# Designing a minibinder against GreA

A leucine lies on a strand of the target, just ahead of a glycine–asparagine loop and near a patch of isoleucine, valine and phenylalanine side chains. The target is the transcription elongation factor GreA from Bacteroidota, and the binder is a miniprotein of 76 residues.

Target sequence: MSRGFVKEEDQEEAPFIPPRAPLPPNTPNYVTKRGLQKLEEEKSDLEFERKNLKEANESERRKSLAVINGKLGLLEERILSAQLIKGEDQPADEVRFGATVKTIVKNGKQKGLERTFTIVGVDESNVKEKRIAFTAPIVRNLMGKKVGEVADFKLGNESQPLEVVSIHYE

Starting binder: GEEDEEGEDELVEVTAEDDDGEIETYKFNRRYFRKMVRRFAPKEEAKELEKAFKKALKEGKSAKIPYEIIEKEIFQ

Modelled complex:
């Protein structure tokens, strides 16, 4: 069986490339210093994976390479569009991109619930590490607030008034 | 607008247990819950969660969901 014959009969499918964290249209790709460094590390990791791919099956190797190259394409677009925001350039007394914010729910079923998280770029988002994309619903109402101010965050059919307890930048 | 679906605007308590075992409680109507789970869960899981929500509404009980879905609704 020739390679071309098998390839034609198999009707080779385009590989699925996992999408990156969404960035809404007309939204700047803000990144922290950490976020930019991690994008560059991810690029190096993918390039290493491509160079050291250990797959003997020709068809599976092509699929794996297509996935790696697809991921690199999406990643390079993010690196090229990245707009670095340094914490030192941010207003120390306001919630802005890059802030680590502590909030407390003021009323309702969840009264007293504290949440502490850092506002980061979409690619640096990791909820388990308390890094939350600046595009997230909870961040939208907190942006611009100062310590002691209350943001009205709506989750479902209830408002959760969030008091800003602390703000800091690295 | 369709106005004849029973219980579309009624609130149901929805609980989620985080990784530390802490229970968070929220109130959703059916319309909001459906939109949320369809956005963040695989199709078959979303169908199961919608069915459980409808059962909870009928029985006057709380519905449970994976904490991950609540996290995504808040933080994504």
């Amino acid at each position: 069986m020739s390679r071309g014959f098998v390839k034609e009969e198999d009707q080779e499918e385009a590989p699925f490339i996992p999408p990156r964290a969404p960035l809404p249209p007309n939204t700047p790709n803000y990144v922290t210093k950490r976020g930019l460094q991690k994008l560059e590390e991810e690029k190096s990791d993918l390039e290493f994976e491509r160079k050291n791919l250990k797959e003997a099956n020709e068809s599976e190797r092509r699929k794996s390479l297509a996935v790696i190259n697809g991921k690199l394409g999406l990643l390079e677009e993010r690196i090229l569009s990245a707009q670095l925001i340094k914490g030192e350039d941010q207003p120390a007394d306001e919630v802005r991109f890059g802030a680590t914010v502590k909030t407390i729910v003021k009323n309702g079923k969840q009264k007293g619930l504290e949440r502490t998280f850092t506002i980061v770029g979409v690619d640096e988002s990791n909820v388990k590490e308390k890094r939350i994309a600046f595009t997230a619903p909870i961040v939208r109402n907190l942006m611009g607030k100062k310590v002691g101010e209350v943001a009205d965050f709506k989750l479902g059919n209830e408002s959760q008034p969030l008091e800003v307890v602390s703000i800091h930048y690295e | 607008g369709e106005e004849d679906e029973e219980g579309e605007d009624e609130l149901v308590e929805v609980t989620a247990e985080d990784d530390d075992g802490e229970i968070e409680t929220y109130k959703f109507n059916r319309r909001y819950f459906r939109k949320m789970v369809r956005r963040f869960a695989p199709k078959e899981e979303a169908k199961e969660l919608e069915k459980a929500f409808k059962k909870a509404l009928k029985e006057g009980k709380s519905a449970k969901i994976p904490y991950e879905i609540i996290e995504k609704e808040i933080f994504q």

All structures and outcomes here are computed, not measured: each effect comes from comparing how a structure prediction model rates two interfaces. Each step mutates the baseline, meaning the best design so far. Residues numbered above 100 belong to the target, and the rest to the binder.

## Step 1

Problem: What happens with F28S/Y32Q, on the binder's second strand and first helix?

Solution: The pair is predicted to be neutral, and the baseline stays. Phe28 lies against target Leu155 and Gly156, whereas serine only grazes Asn157. Gln32 trades tyrosine's hydrogen bond to the Gly156 backbone for one to Asn157, and binder Glu24 gains a salt bridge with Arg115. Gains and losses may cancel.

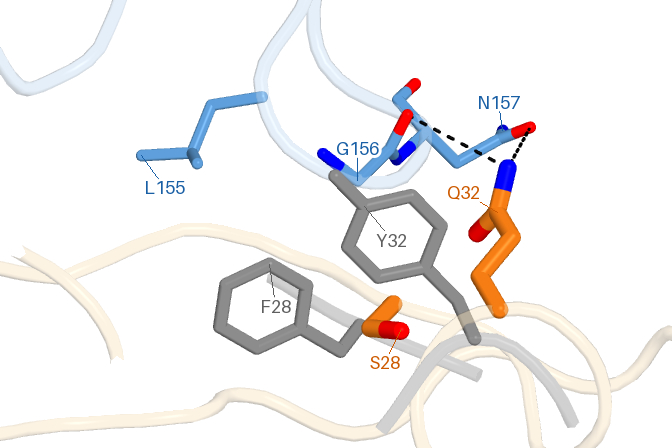
Y32Q and F28S beside Leu155, Gly156 and Asn157, with old side chains gray, new ones orange and target residues blue. Throughout, dashed lines are the polar contacts of just the one model drawn; only those that persist from model to model count as bonds in the text.

## Step 2

Problem: How does E13Y/E71Y/I74F, which adds aromatic rings to the first strand and third helix, compare?

Solution: It underperforms badly in silico, with no reliable binding arrangement. In the baseline, Glu13 forms a salt bridge with target Lys109, Glu71 touches Val127, and Ile74 nestles against Ile138, Phe153 and Leu155. Lost charge pairing or crowding could be responsible, but the mutations cannot be judged separately.

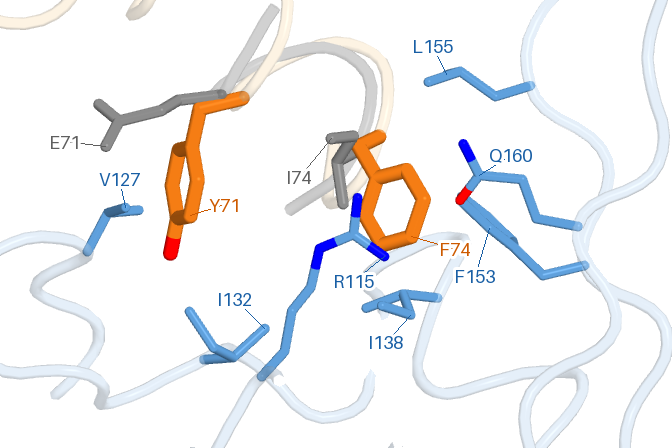
I74F and E71Y laid onto the baseline pose, near Val127, Ile138, Phe153 and Leu155.

## Step 3

Problem: What is the effect of T25H/N29L/F75V, spread over the second strand, a loop and the third helix?

Solution: The set is predicted to be severely damaging, and the model cannot place the binder with confidence. Thr25 and Asn29 originally make hydrogen bonds involving backbone atoms with target Gln110 and Asn157, respectively. Phe75 covers Phe117, Val127, Ile132 and Ile138, a nonpolar surface that valine may be too small to span.

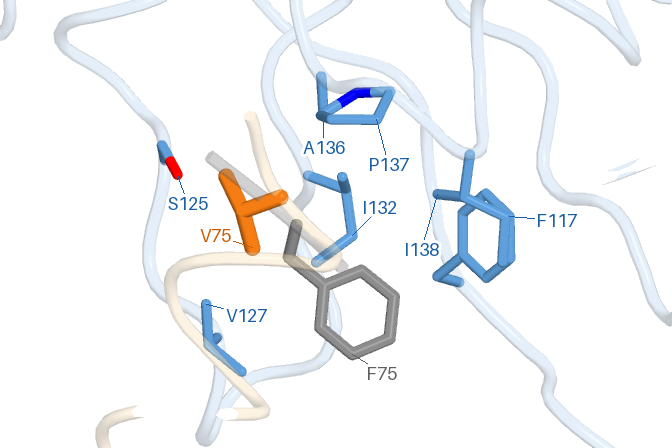
F75V overlaid on the baseline pose, with Phe117, Val127, Ile132 and Ile138.

## Step 4

Problem: How does the binder fare with Y32I/E73V/I74F in its helices?

Solution: It is far inferior by the score, and its position on the target is uncertain. Isoleucine cannot reproduce Tyr32's side-chain hydrogen bond to target Gly156, while Glu73 and Ile74 both border Leu155. I74F recurs from step 2, which makes it suspect without isolating it.

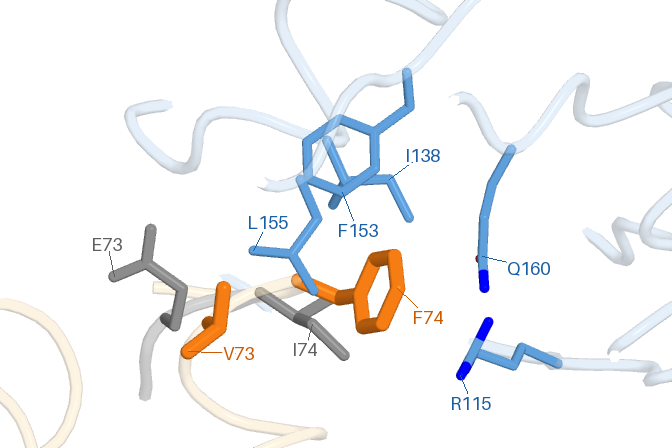
I74F and E73V near Ile138, Phe153 and Leu155.

## Step 5

Problem: What follows from D19T/E24D/E71P, in a loop, the second strand and the third helix?

Solution: These mutations are predicted to be strongly deleterious, leaving no trustworthy complex. Asp19 has no stable target contact, and Glu24 only brushes Gln110 and Leu113. Glu71 rests on Val127, and proline there may distort the helix carrying Ile74 and Phe75.

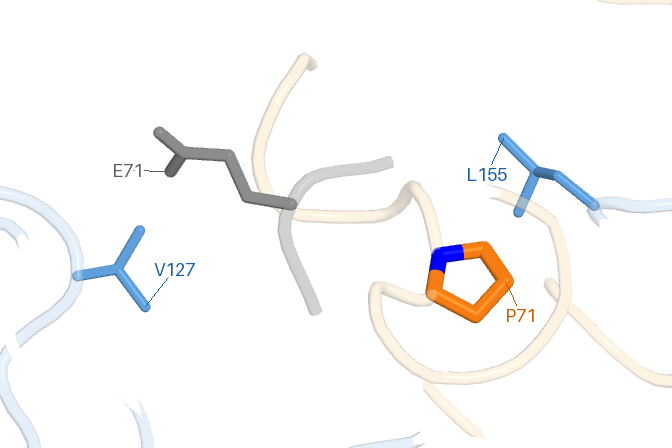
E71P superimposed on the baseline pose, beside Val127 and Leu155.

## Step 6

Problem: What does E73A/F75Y do in the third helix?

Solution: It outperforms the baseline in silico and replaces it. Ala73 only skims target Leu155 and Pro137. Tyr75 keeps Val127, Ile132 and Ile138 but loses Phe117, and binder Phe28 and Tyr32 each lose an interaction with Gly156. These losses do not explain the gain, though removing a carboxylate from beside nonpolar Leu155 may help.

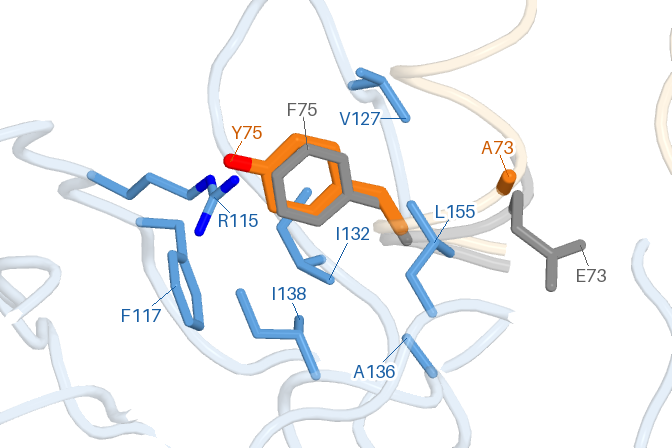
F75Y and E73A with Phe117, Val127, Ile132, Ile138 and Leu155.

## Step 7

Problem: What comes of T15S/Y32D/Y75F, on the first strand and the first and third helices?

Solution: The combination is predicted to be tolerated, with no real change, so the baseline stands. Neither residue at 15 holds the target. Asp32 gives up tyrosine's packing on Leu155 and Gly156, while Phe75 adds Arg115 and Phe117 to its contacts. Either ring seems workable at 75, although opposing effects could be hidden here.

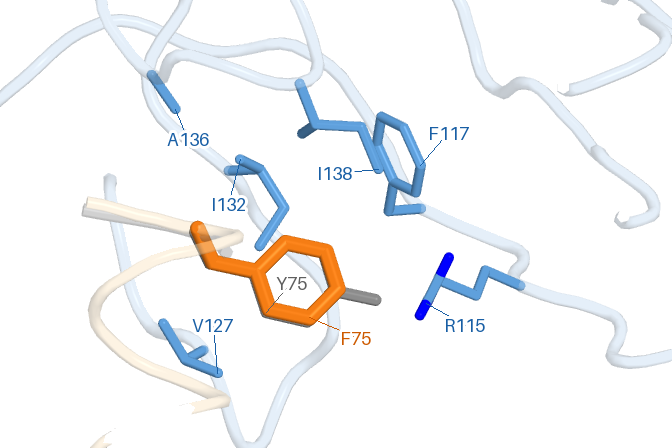
Y75F among Arg115, Phe117, Val127, Ile132 and Ile138.

## Step 8

Problem: What does Y32Q do by itself in the first helix?

Solution: It is predicted to be beneficial and is carried forward. Tyr32 lies against target Leu155 and Gly156; glutamine keeps Gly156 and hydrogen-bonds to Asn157. Binder Lys27 now pairs backbone to backbone with Asn157, Phe28 regains Gly156, and Ile70 reaches Leu155, although Lys27's bond to Glu158 and Asn29's to Asn157 disappear. A flexible amide seems to suit this polar loop. In step 1, F28S or the different background may have masked the benefit.

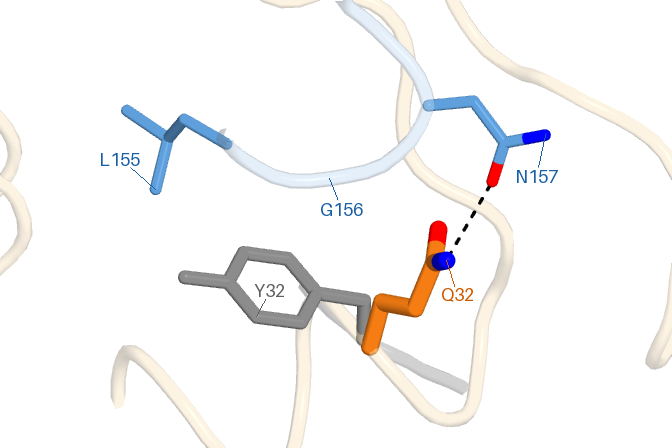
Y32Q next to Leu155, Gly156 and Asn157.

## Step 9

Problem: How does E22N/K27N/A63L, on the second and third strands, compare?

Solution: It is superior by the score and becomes the baseline. Lys27 sits close to target Lys109, a like charge. Asparagine removes that pairing, keeps the backbone bond with Asn157 and adds a hydrogen bond to Glu158. Elsewhere, Tyr75 loses an intermittent contact with Phe117. Positions 22 and 63 make no lasting target contact, so K27N is a plausible cause, though it is not tested alone.

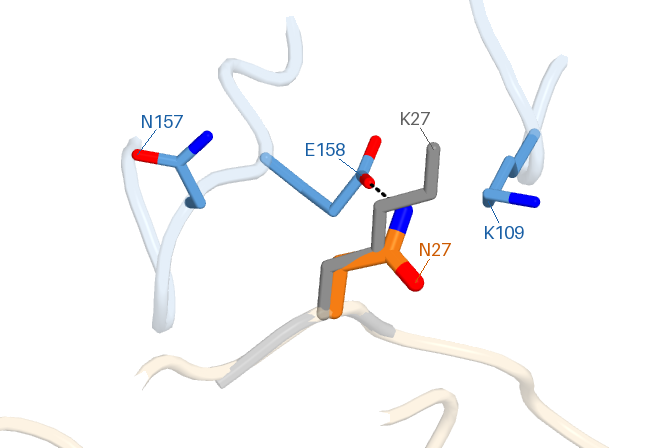
K27N with Lys109, Asn157 and Glu158.

## Step 10

Problem: What is the effect of Y26K on the second strand?

Solution: The mutation is predicted to be highly damaging. Like tyrosine, lysine lies along target Leu155 and Glu158, and it even hydrogen-bonds to Gln110, but it brings a positive charge close to Arg115. The Thr25–Gln110 and Asn27–Glu158 hydrogen bonds vanish, as does Ile70's contact with Leu155. Repulsion and the loss of a broad ring probably unsettle the strand.

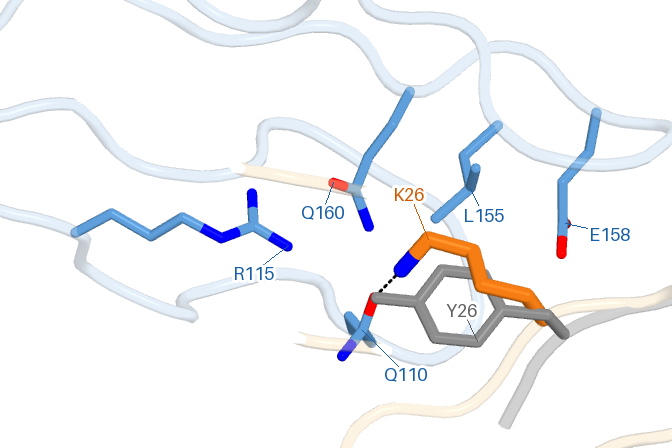
Y26K amid Gln110, Arg115, Leu155 and Glu158.

## Step 11

Problem: What happens with E24H/Y75M, on the second strand and third helix?

Solution: The variant underperforms in silico. His24 settles against target Leu113, which glutamate only brushes, and binder Tyr26 and Gln76 gain contacts with Gln160 and Val127, respectively. Met75, however, retains Val127 and Ile132 while losing Arg115 and Ile138. A slender chain may cover this patch less well than a ring, though removing the acid near Arg115 could also matter.

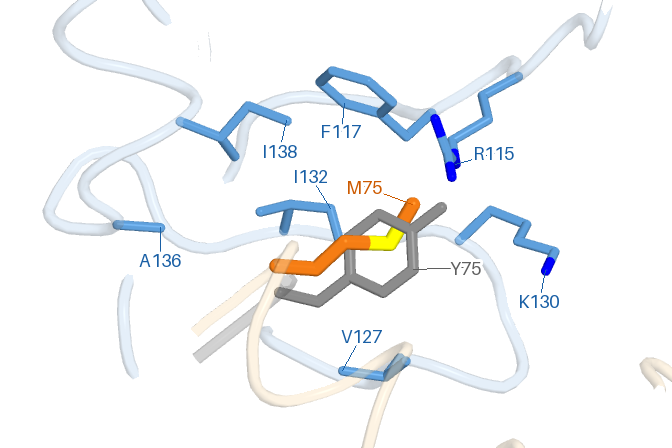
Y75M facing Arg115, Val127, Ile132 and Ile138.

## Step 12

Problem: How does F28L fare on the second strand?

Solution: It is inferior by the score. Phenylalanine rests on target Leu155 and Gly156, whereas leucine makes only glancing contact with them and Asn157. Binder Ile70 also loses Leu155. A flat ring probably fits the exposed backbone at glycine better, although the neutral result with serine and Gln32 in step 1 suggests its loss can be offset.

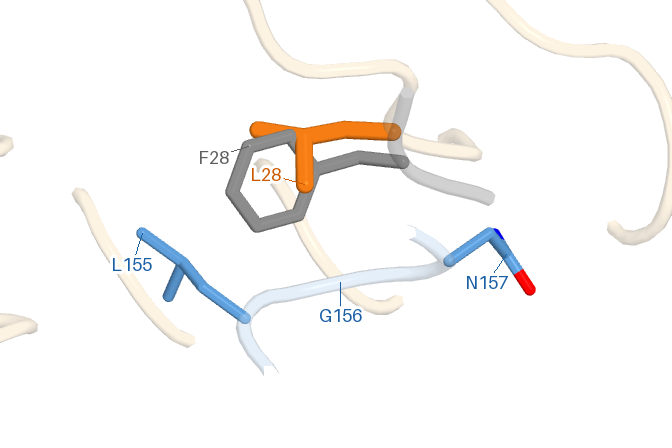
F28L beside Leu155, Gly156 and Asn157.

## Step 13

Problem: What does L11I/E24D do, in a loop and the second strand?

Solution: The pair is predicted to be deleterious. Ile11 touches target Asn157 as leucine does, but the shorter Asp24 no longer brushes Leu113 or Arg115. Binder Gln32 engages Asn157 more closely, while the Thr25–Gln110 bond and the Tyr26–Glu158 and Ile70–Leu155 contacts are lost. The strand may sit less snugly, through either mutation.

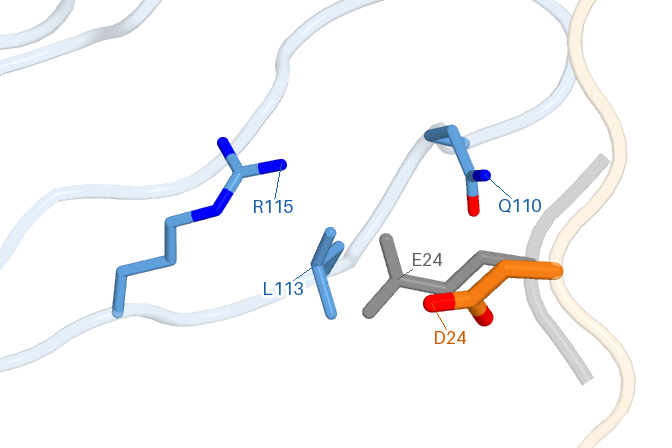
E24D near Gln110, Leu113 and Arg115.

## Step 14

Problem: What follows from T25Y/E71W/A73W, which enlarges side chains on the second strand and third helix?

Solution: The design underperforms by a wide margin in silico, and no dependable complex emerges. In the baseline, Thr25 meets target Lys109 and Gln110, Glu71 touches Val127 and forms a salt bridge with Lys128, and Ala73 sits against Leu155. The rings may not fit, and tryptophan cannot supply the salt bridge.

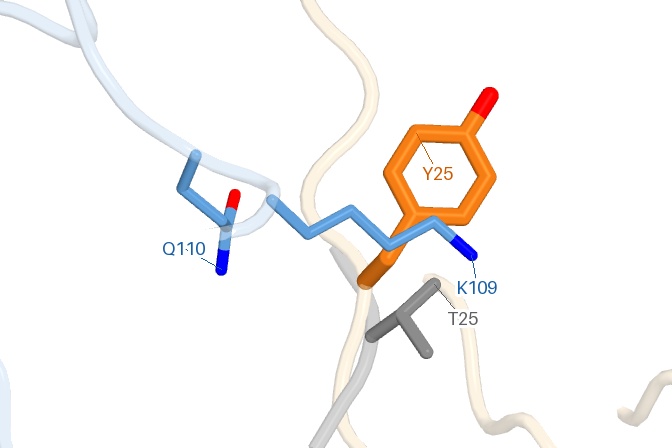
T25Y alongside Lys109 and Gln110.

## Step 15

Problem: How does E13Y/E24K/I74L, on the first two strands and third helix, compare?

Solution: It is greatly inferior by the score. Tyr13 gives up the salt bridge with target Lys109, and Lys24 loses glutamate's light contacts, including Arg115. Leu74 keeps the backbone bond to Ile138 and the contact with Phe153, but its packing shifts from Ile138 to Leu155. Removing acids and adding a lysine near basic residues may be costly, as may the altered fit.

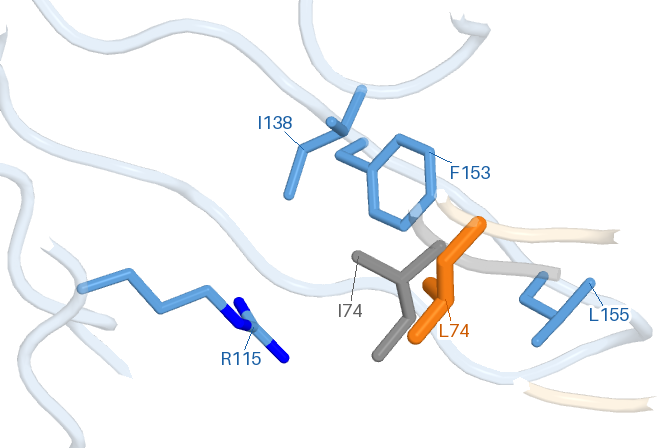
I74L with Arg115, Ile138, Phe153 and Leu155.

## Step 16

Problem: What comes of L11I/E13Q/Q76N, around the first strand and at the C-terminus?

Solution: The set is predicted to be damaging. Ile11 preserves contact with target Asn157, which Gln32 now also touches, but uncharged Gln13 cannot form the Lys109 salt bridge. Asn76 no longer grazes Val127, and Tyr26 loses Glu158. The missing charge pair is a reasonable explanation, though L11I also appears in the unfavorable step 13.

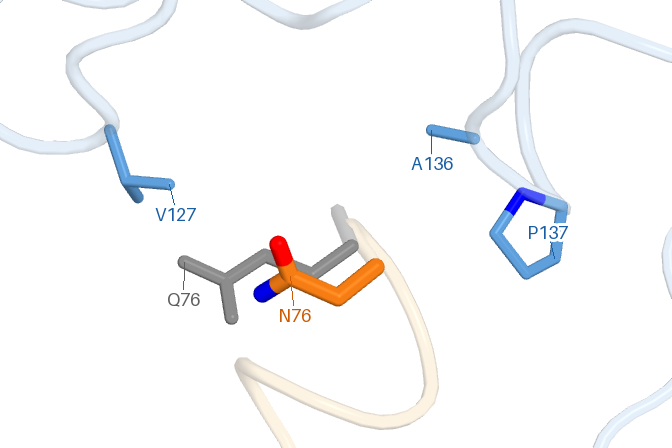
Q76N near Val127, Ala136 and Pro137.

## Step 17

Problem: What happens with L11Y/F28G/Y75M, in a loop, the second strand and the third helix?

Solution: The mutations are predicted to be severely deleterious, and the binder's placement becomes unreliable. Leu11, beside target Asn157, grows larger, while the rings covering Leu155 and Gly156 and the Val127–Ile132–Ile138 patch are removed. Weakening both nonpolar contacts together may be too much, and glycine may also destabilize the strand.

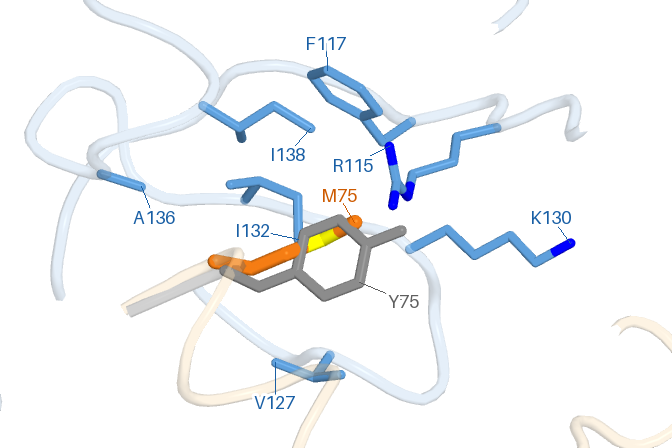
Y75M with Arg115, Val127, Ile132 and Ile138.

## What the target wants

The best design comes from step 9 and carries E22N/K27N/Y32Q/A63L/E73A/F75Y. It far outperforms the starting binder in silico, and its interface is predicted with confidence.

Final binder: GEEDEEGEDELVEVTAEDDDGNIETYNFNRRQFRKMVRRFAPKEEAKELEKAFKKALKEGKSLKIPYEIIEKAIYQ

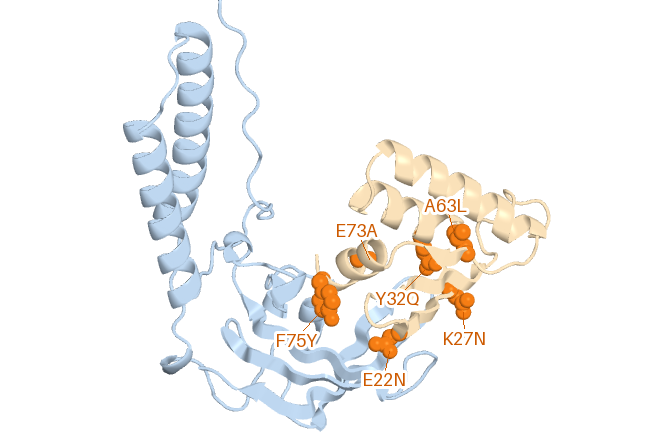
The whole final complex, with the target pale blue, the binder pale orange and side chains that differ from the start as orange spheres.

The predictions favor nonpolar cover around target Leu155, supplied by aromatic binder residues at 26 and 28, Ile70 and a small residue at 73. Ile74 meets Ile138 and Phe153, and a ring at 75, tyrosine or phenylalanine, spans Val127, Ile132 and Ile138.

Around this core, they favor amides: Gln32 against the Gly156–Asn157 loop, and Asn27 bonding to Asn157 and Glu158. Thr25 holds Gln110 and Leu11 touches Asn157, while glutamates at 13 and 71 pair with Lys109 and Lys128.

The predictions argue most directly against lysine at 26 and leucine at 28, both tested alone. Combined mutations also suggest avoiding positive charge near Lys109 and Arg115, loss of the acids at 13, 24 and 71, nonaromatic residues at 75, and added bulk or proline at 71, 73 and 74.